# A nanobody against a Listeria helix-turn-helix protein

The target was a helix-turn-helix domain-containing protein from Listeria, possibly represented here by a single domain.

Target sequence: MPKGEYEENFKKSLVTLYMQGVNVRYICKKYGVLRRELDQWIKQYAGEKLESTELNYILQLRELKKQKASLEKEINLLDEAIRLLQNS

Starting nanobody sequence: QVQLQESGGGLVQAGGSLRLSCAASGRISSLNSMGWYRQAPGKERELVATIFSNGSINYADSVRGRFTIARDNAKNTVYLQMNSLNPEDTAVYYCNAGRFDESSDRFYDYWGQGTQVTVSS

Predicted structure:
């Protein structure tokens, strides 16, 4: 895994969710992180809590970036399909 | 919707104790955290103590060892036992509750109206 793939505030956000009692399996699946990574961050950031405004901003921004990337993939697929039909 | 009602504030001499209470009502089964913040005049609101649904507790450094937070799940009430009070603890104390909604991935805050704590020298 590349170093610095996760920003500090994102790690703290997931630890905050864990502290709120959100299921670890849900966190890992929803945010695409490995269980051992989350366990490491839980230990590293134990006792830290982000305020709700900051937490929501961080998680929403990451979700929007994921949606953008997914849409870009769909656009690329459509572009390829159009190109193939036009050249056939 | 969650409603929070604080009680137990008042005037106390330095070195004294107070116990704050915050009763939660409404859709309380989904609350992930309850706790206390405080705001002195001209200062920003600051964390005092939070108890989380997983049993973890977080205290501000300025109150660690003097304040104790506890939750009574049967009464849906959180308490803040404040010992060894000093004038710097003078503030309005606000009850706070948090809820994370997995369907929307949003965190919601709920706040009480505040209760005044005044510590005289």
């Amino acid at each position: 895994m590349p170093k610095g793939e996760y920003e500090e505030n994102f790690k703290k956000s997931l630890v905050t969710l864990y502290m709120q009692g959100v299921n670890v399996r849900y966190i890992c699946k929803k945010y695409g992180v490995l269980r051992r990574e989350l366990d490491q961050w839980i230990k590293q950031y134990a006792g830290e809590k982000l305020e709700s405004t900051e937490l929501n901003y961080i998680l929403q921004l990451r979700e929007l970036k994921k949606q953008k990337a997914s849409l870009e993939k769909e656009i690329n697929l459509l572009d390829e399909a159009i190109r193939l039909l036009q050249n056939s | 919707q969650v409603q929070l009602q604080e009680s137990g504030g008042g005037l106390v001499q330095a070195g004294g104790s107070l116990r704050l209470s915050c009763a939660a009502s409404g859709r309380i089964s989904s609350l992930n955290s309850m706790g206390w913040y405080r705001q002195a005049p001209g200062k920003e609101r600051e964390l005092v103590a939070t108890i989380f649904s997983n049993g973890s507790i977080n205290y501000a450094d300025s109150v660690r060892g003097r304040f104790t937070i506890a939750r009574d799940n049967a009464k849906n009430t959180v308490y803040l036992q404040m010992n060894s009070l000093n004038p710097e603890d003078t503030a309005v104390y606000y009850c706070n509750a948090g809820r994370f909604d997995e369907s929307s991935d949003r965190f919601y805050d709920y706040w009480g109206q505040g209760t005044q704590v005044t510590v005289s020298s």

The site comprised helical target residues within 17–31 and 52–63, together with loop residues G21, V22 and K49. Both chains are numbered sequentially, without an antibody numbering scheme. All structures and changes in binding were computed, not measured. Each mutant was compared with the template, the best design up to that point, beginning with a nanobody that had no reliable placement on the target.

## Mutant 1

Changing N to G at position 32 and S to T at 33 in CDR1, with F to Y at 100 in CDR3, was predicted to leave binding about the same. Neither design could be placed reliably, so there were no contacts to compare. The starting nanobody remained the template.

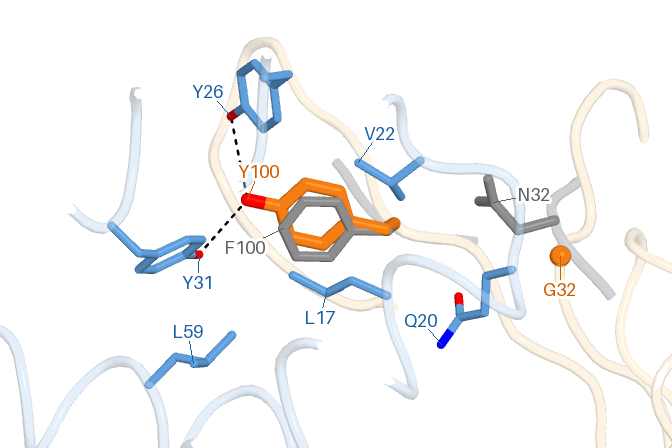
Positions 100 and 32 (F to Y, N to G) with target L17, V22 and Y26; old side chains are gray, new ones orange and target residues blue. In every panel, a dashed line is a polar contact in that particular model; only those that persist from model to model count as bonds in the text.

## Mutant 2

N to D at positions 32 and 54 (CDR1 and CDR2), with D to I at 105 (CDR3), was predicted to impair binding. Charge shifted in all three loops, but without a dependable pose the cause was unclear. The mutations were dropped.

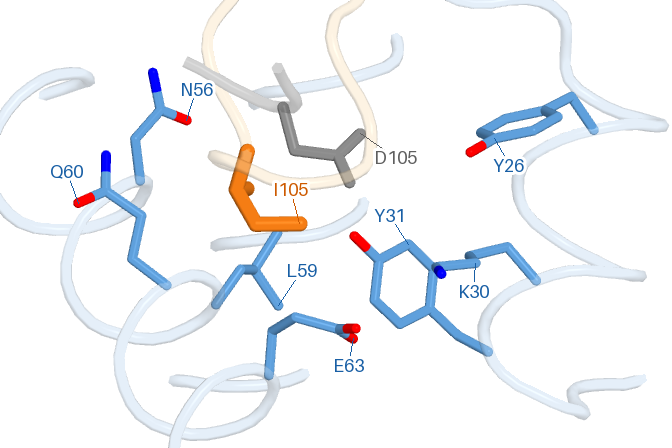
D to I at position 105, with target Y26, K30 and Q60.

## Mutant 3

F to S at position 52 in CDR2, together with G to A at 98 and F to Y at 107 in CDR3, was predicted to improve binding. A defined interface emerged. Binder Y107 lay against target T16, L17, Q20, S52 and L55, hydrogen-bonded to K49 and made a backbone hydrogen bond with N56. Binder A98 rested on target Q20, while binder S52 grazed G21.

Tyrosine plausibly suited this mixed surface by pairing a nonpolar ring with a hydroxyl, though the three mutations were not tested separately. This mutant became the template.

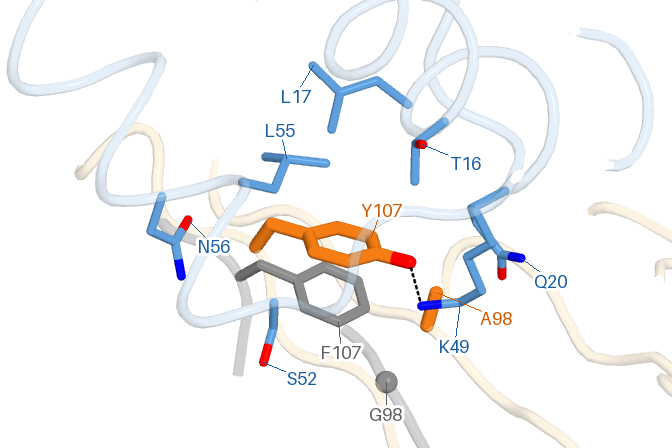
F to Y at position 107 and G to A at 98, with target Q20, K49 and L55.

## Mutant 4

Predicted binding was greatly impaired by F to L at position 100, E to L at 102 and Y to I at 107. In the template, these CDR3 residues had covered much of the site: F100 met target L17, V22 and Y26, E102 met Y26, and Y107 combined packing with hydrogen bonds. The mutant had no trustworthy pose, suggesting that hydrophobicity alone could not replace their shapes and polar groups. It was discarded.

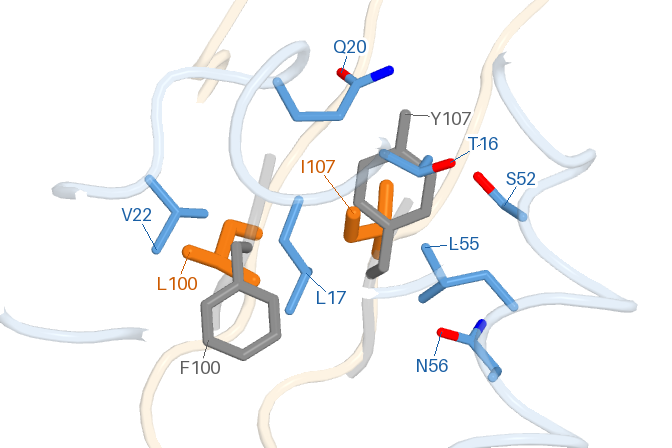
Y to I at position 107 and F to L at 100, with target L17, V22 and L55.

## Mutant 5

N to D at position 54 in CDR2 and S to T at 104 in CDR3 were together predicted to improve binding. Neither position touched the target consistently, before or after, so contacts did not explain the gain. Both mutations entered the template.

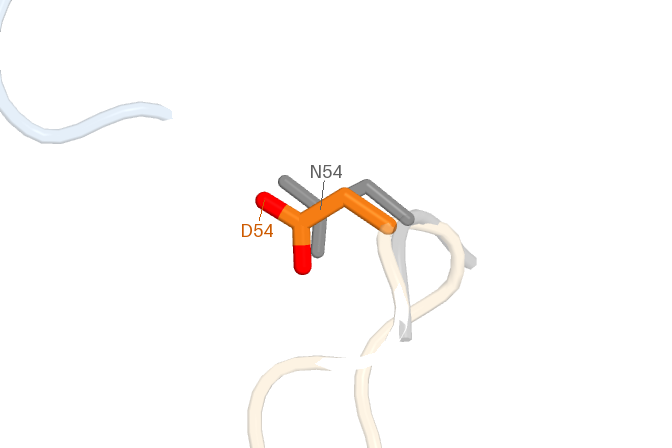
N to D at position 54, with no target residue near enough to be drawn.

## Mutant 6

With N to T at position 32, F to Y at 100 and Y to S at 107, binding was predicted to be severely impaired. Binder N32 had rested on target G21 and F100 on L17, V22 and Y26, while Y107 now hydrogen-bonded to Q20 as well as K49. The mutant could not be placed reliably. Serine retained a hydroxyl but lacked tyrosine's reach and packing surface, one possible cause among the three changes. The template stood.

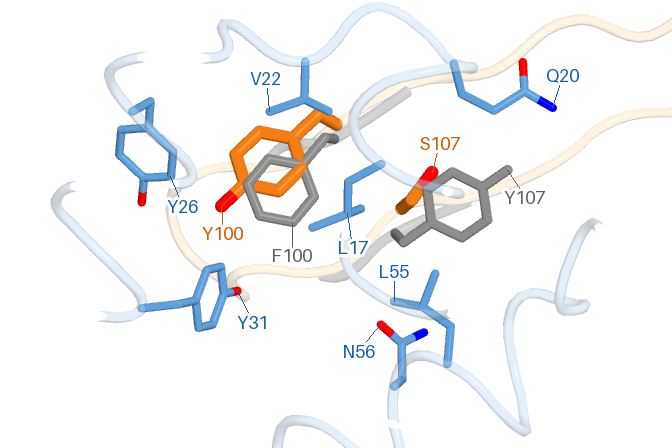
Y to S at position 107 and F to Y at 100, laid onto the template's pose with target L17, Q20 and L55.

## Mutant 7

A single mutation, D to A at position 109 in CDR3, was predicted to impair binding sharply. The aspartate had formed a salt bridge with target K49 and a hydrogen bond with target S52, despite lying near the like charge of E51. With alanine, the pose became uncertain. The carboxylate's attractions evidently outweighed that repulsion, and D109 was retained.

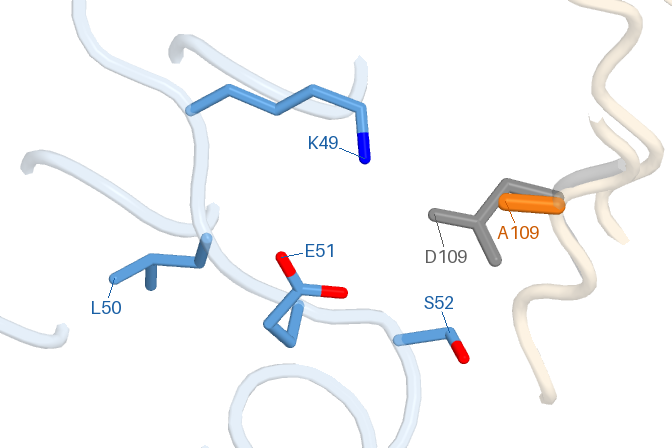
D to A at position 109, with target K49, E51 and S52.

## Mutant 8

D to V at position 105 was predicted to improve binding. The aspartate had hydrogen-bonded to target Y26 and formed a salt bridge with K30. Valine instead lay against target E63 and made a backbone hydrogen bond with Q60, as did the neighbouring binder T104. Elsewhere, binder S33 lost a hydrogen bond to target Q20, and Y107 lost contact with T16.

Removing the charge may have let the tip of CDR3 settle against the helix carrying Q60, a favourable exchange even at the cost of a salt bridge. This mutant became the template.

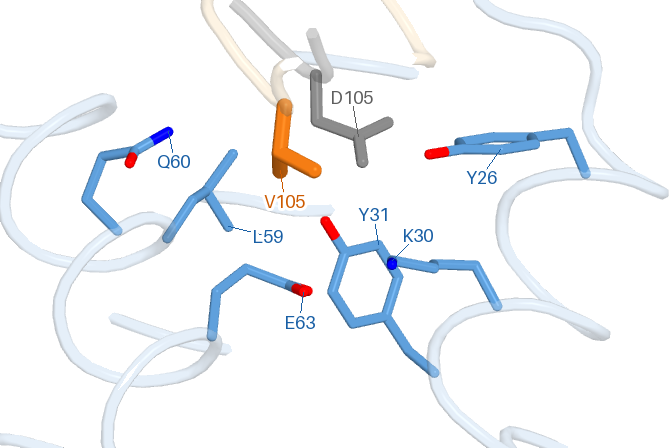
D to V at position 105, with target K30, Q60 and E63.

## Mutant 9

N to Y at position 32, S to D at 33 and N to V at 58 brought a large predicted impairment of binding. Binder N32 had contacted target G21, S33 had hydrogen-bonded to the Q20 backbone, and N58 in CDR2 had touched M19. No credible pose remained. Added bulk or charge may have fitted poorly so near the target backbone, and the mutations were dropped.

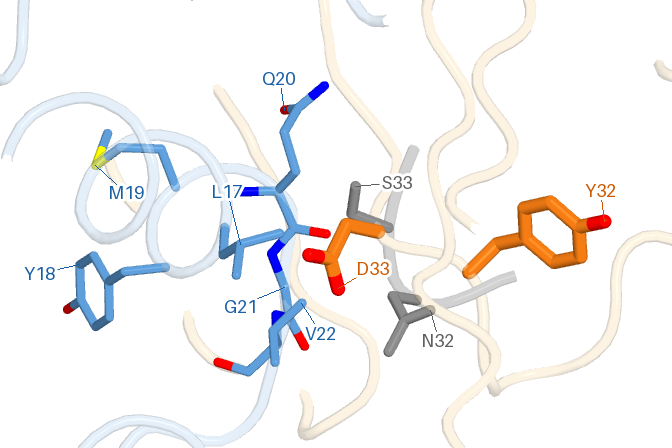
S to D at position 33 and N to Y at 32, laid onto the template's pose with target M19, Q20 and G21.

## Mutant 10

Binding was predicted to be heavily impaired by S to G at position 52, N to Y at 58 and F to A at 100. Binder S52 had only brushed target G21 and N58 had met M19, whereas F100 had covered L17, V22 and Y26. Losing that ring was a likely reason the pose became unreliable, though the CDR2 changes could have contributed. The template was kept.

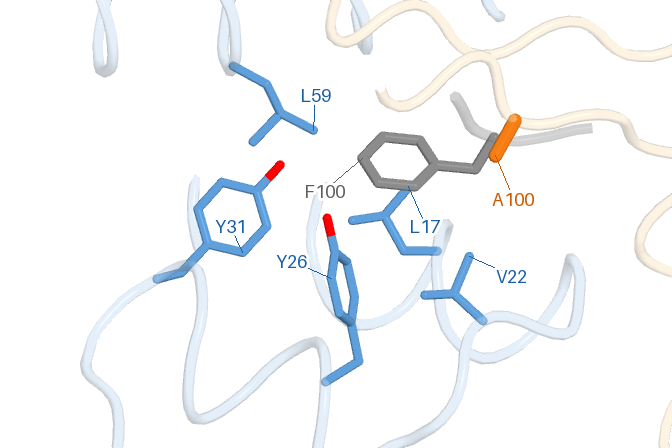
F to A at position 100, with target L17, V22 and Y26.

## Mutant 11

R to E at position 106 in CDR3 was predicted to impair binding. Both side chains made only glancing contact with target N56 and Q60, so contacts offered no explanation. The charge reversal may have acted over a longer range or altered the loop. R106 stayed.

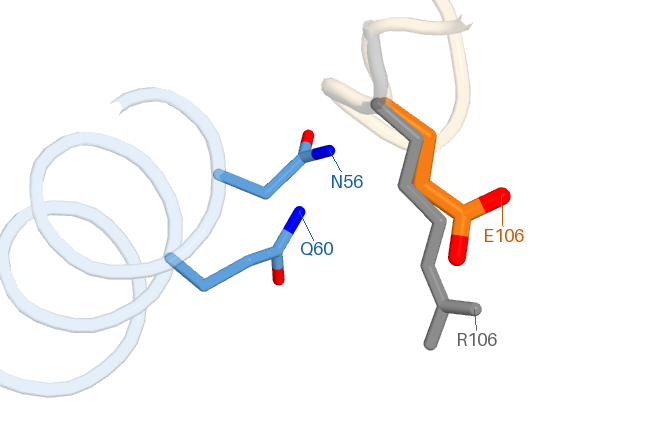
R to E at position 106, with target N56 and Q60.

## Mutant 12

Pairing S to T at position 33 with T to G at 104 was predicted to impair binding greatly. Binder S33 had bonded to the backbone of target Q20, and T104 had made a backbone hydrogen bond with Q60. The mutant lacked a dependable pose. Glycine might have loosened CDR3, or threonine's extra methyl might have crowded Q20. Neither was carried forward.

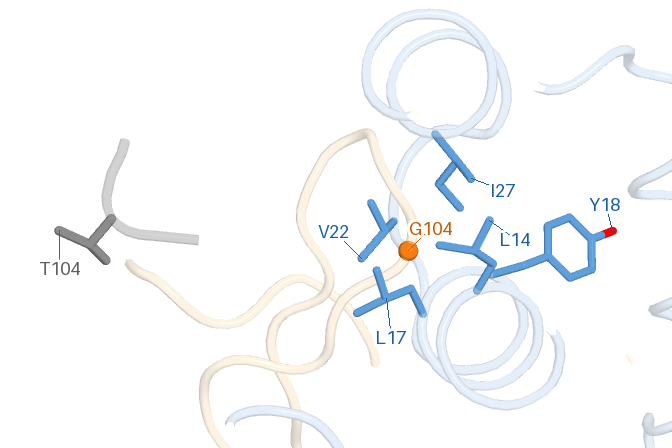
T to G at position 104, laid onto the template's pose with target L17, Y18 and V22.

## Mutant 13

S to G at position 33, F to H at 100 and Y to M at 107 were predicted to impair binding severely. Here a pose persisted. Binder G33 merely skimmed target Q20 and G21, without serine's hydrogen bond. H100 reached target V22 and Y26 but no longer L17. M107 contacted L17, Q20 and L55 and kept the backbone bond with N56, but lacked tyrosine's bonds to Q20 and K49.

Binder Y37 and N96 also lost their hydrogen bonds to Q20, while V105 gained contact with target L59. Packing apparently could not compensate for the dismantled polar network, and the template stood.

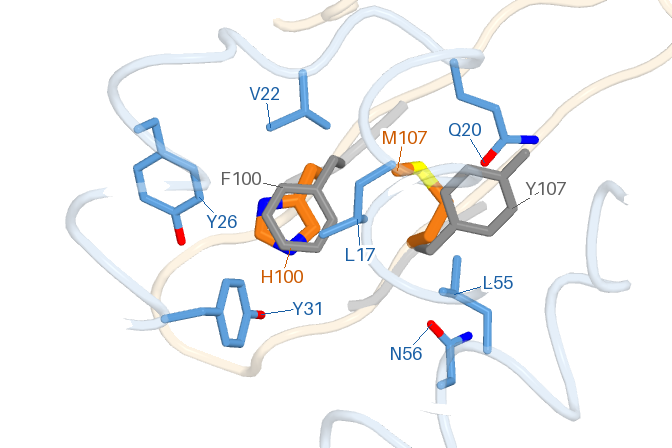
Y to M at position 107 and F to H at 100, with target L17, Q20 and V22.

## Mutant 14

For N to K at position 96 and E to A at 102, both in CDR3, the prediction was greatly impaired binding. Binder N96 had hydrogen-bonded to target Q20, and E102 had lain against Y26. The mutant's placement was uncertain. Lysine may have been too long, or repelled by target K49, while alanine offered Y26 less surface. Both were discarded.

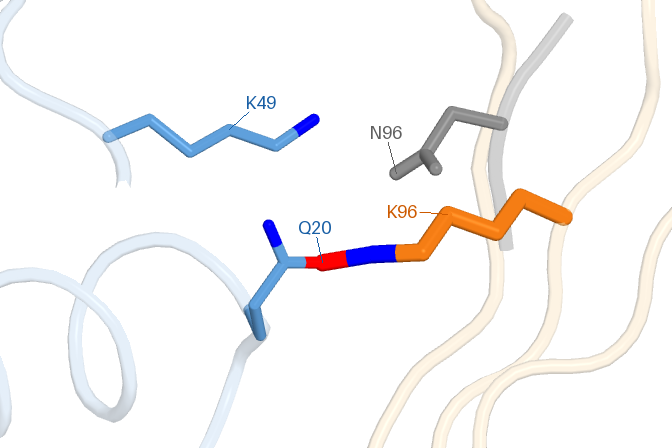
N to K at position 96, with target Q20 and K49.

## Mutant 15

F to V at position 100 and T to K at 104 were predicted to impair binding markedly. Without a reliable pose, neither binder F100's packing against target L17, V22 and Y26 nor T104's backbone bond with Q60 could be traced. Valine was probably too short to span that patch, although lysine could share the blame. The template was unchanged.

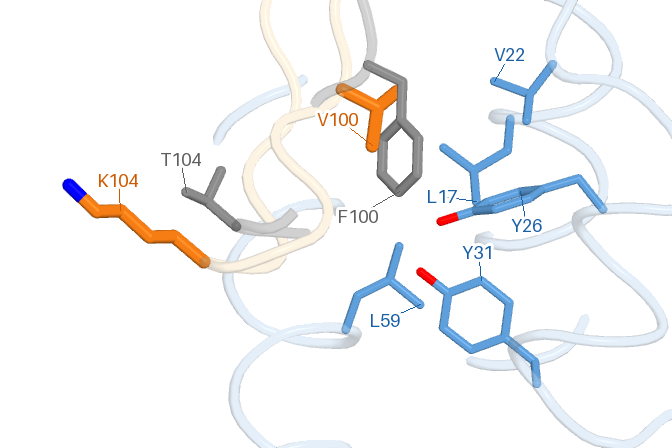
F to V at position 100 and T to K at 104, with target L17, V22 and Y26.

## Mutant 16

Combining N to K at position 32, N to R at 96 and F to Y at 100 was predicted to impair binding profoundly. The original residues had contacted target G21, Q20 and the L17 patch, respectively, and the mutant could not be placed with confidence. Long cationic side chains may have disrupted the close fit around Q20 and G21, while the effect of tyrosine's hydroxyl was never isolated. The mutations were dropped.

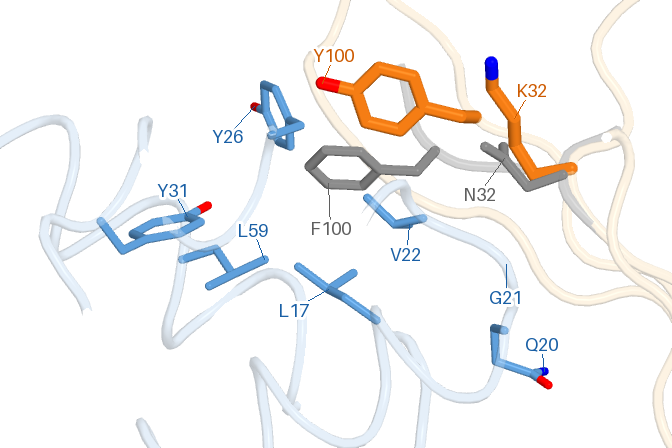
F to Y at position 100 and N to K at 32, laid onto the template's pose with target L17, G21 and V22.

## What the predictions favoured

The best design was mutant 8, with a confidently modelled interface and far better predicted binding than the start. It carried S52 and D54 in CDR2, and A98, T104, V105 and Y107 in CDR3.

Final sequence: QVQLQESGGGLVQAGGSLRLSCAASGRISSLNSMGWYRQAPGKERELVATISSDGSINYADSVRGRFTIARDNAKNTVYLQMNSLNPEDTAVYYCNAARFDESTVRYYDYWGQGTQVTVSS

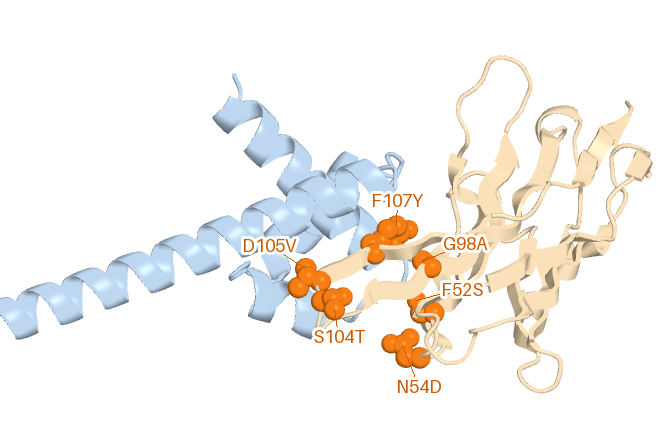
The final complex, with the target pale blue, the binder pale orange and side chains differing from the start as orange spheres.

The predictions favoured neutral hydrogen-bonding partners around target Q20, supplied by binder S33, Y37, N96 and Y107, with a small A98 alongside. Target K49 was served by the carboxylate of binder D109 and the hydroxyl of Y107, with framework Y37 and W111 lying against it. Binder F100 suited the nonpolar patch of target L17, V22 and Y26. Near target Q60, the models preferred valine to aspartate at binder position 105, and arginine to glutamate at 106.

The clearest changes to avoid were removing the acid at binder position 109 and reversing the charge at 106. Replacing F100 or Y107, or putting bulky or charged residues at 32, 33 or 96, also accompanied poorer predicted binding, although those changes were tested only in combination.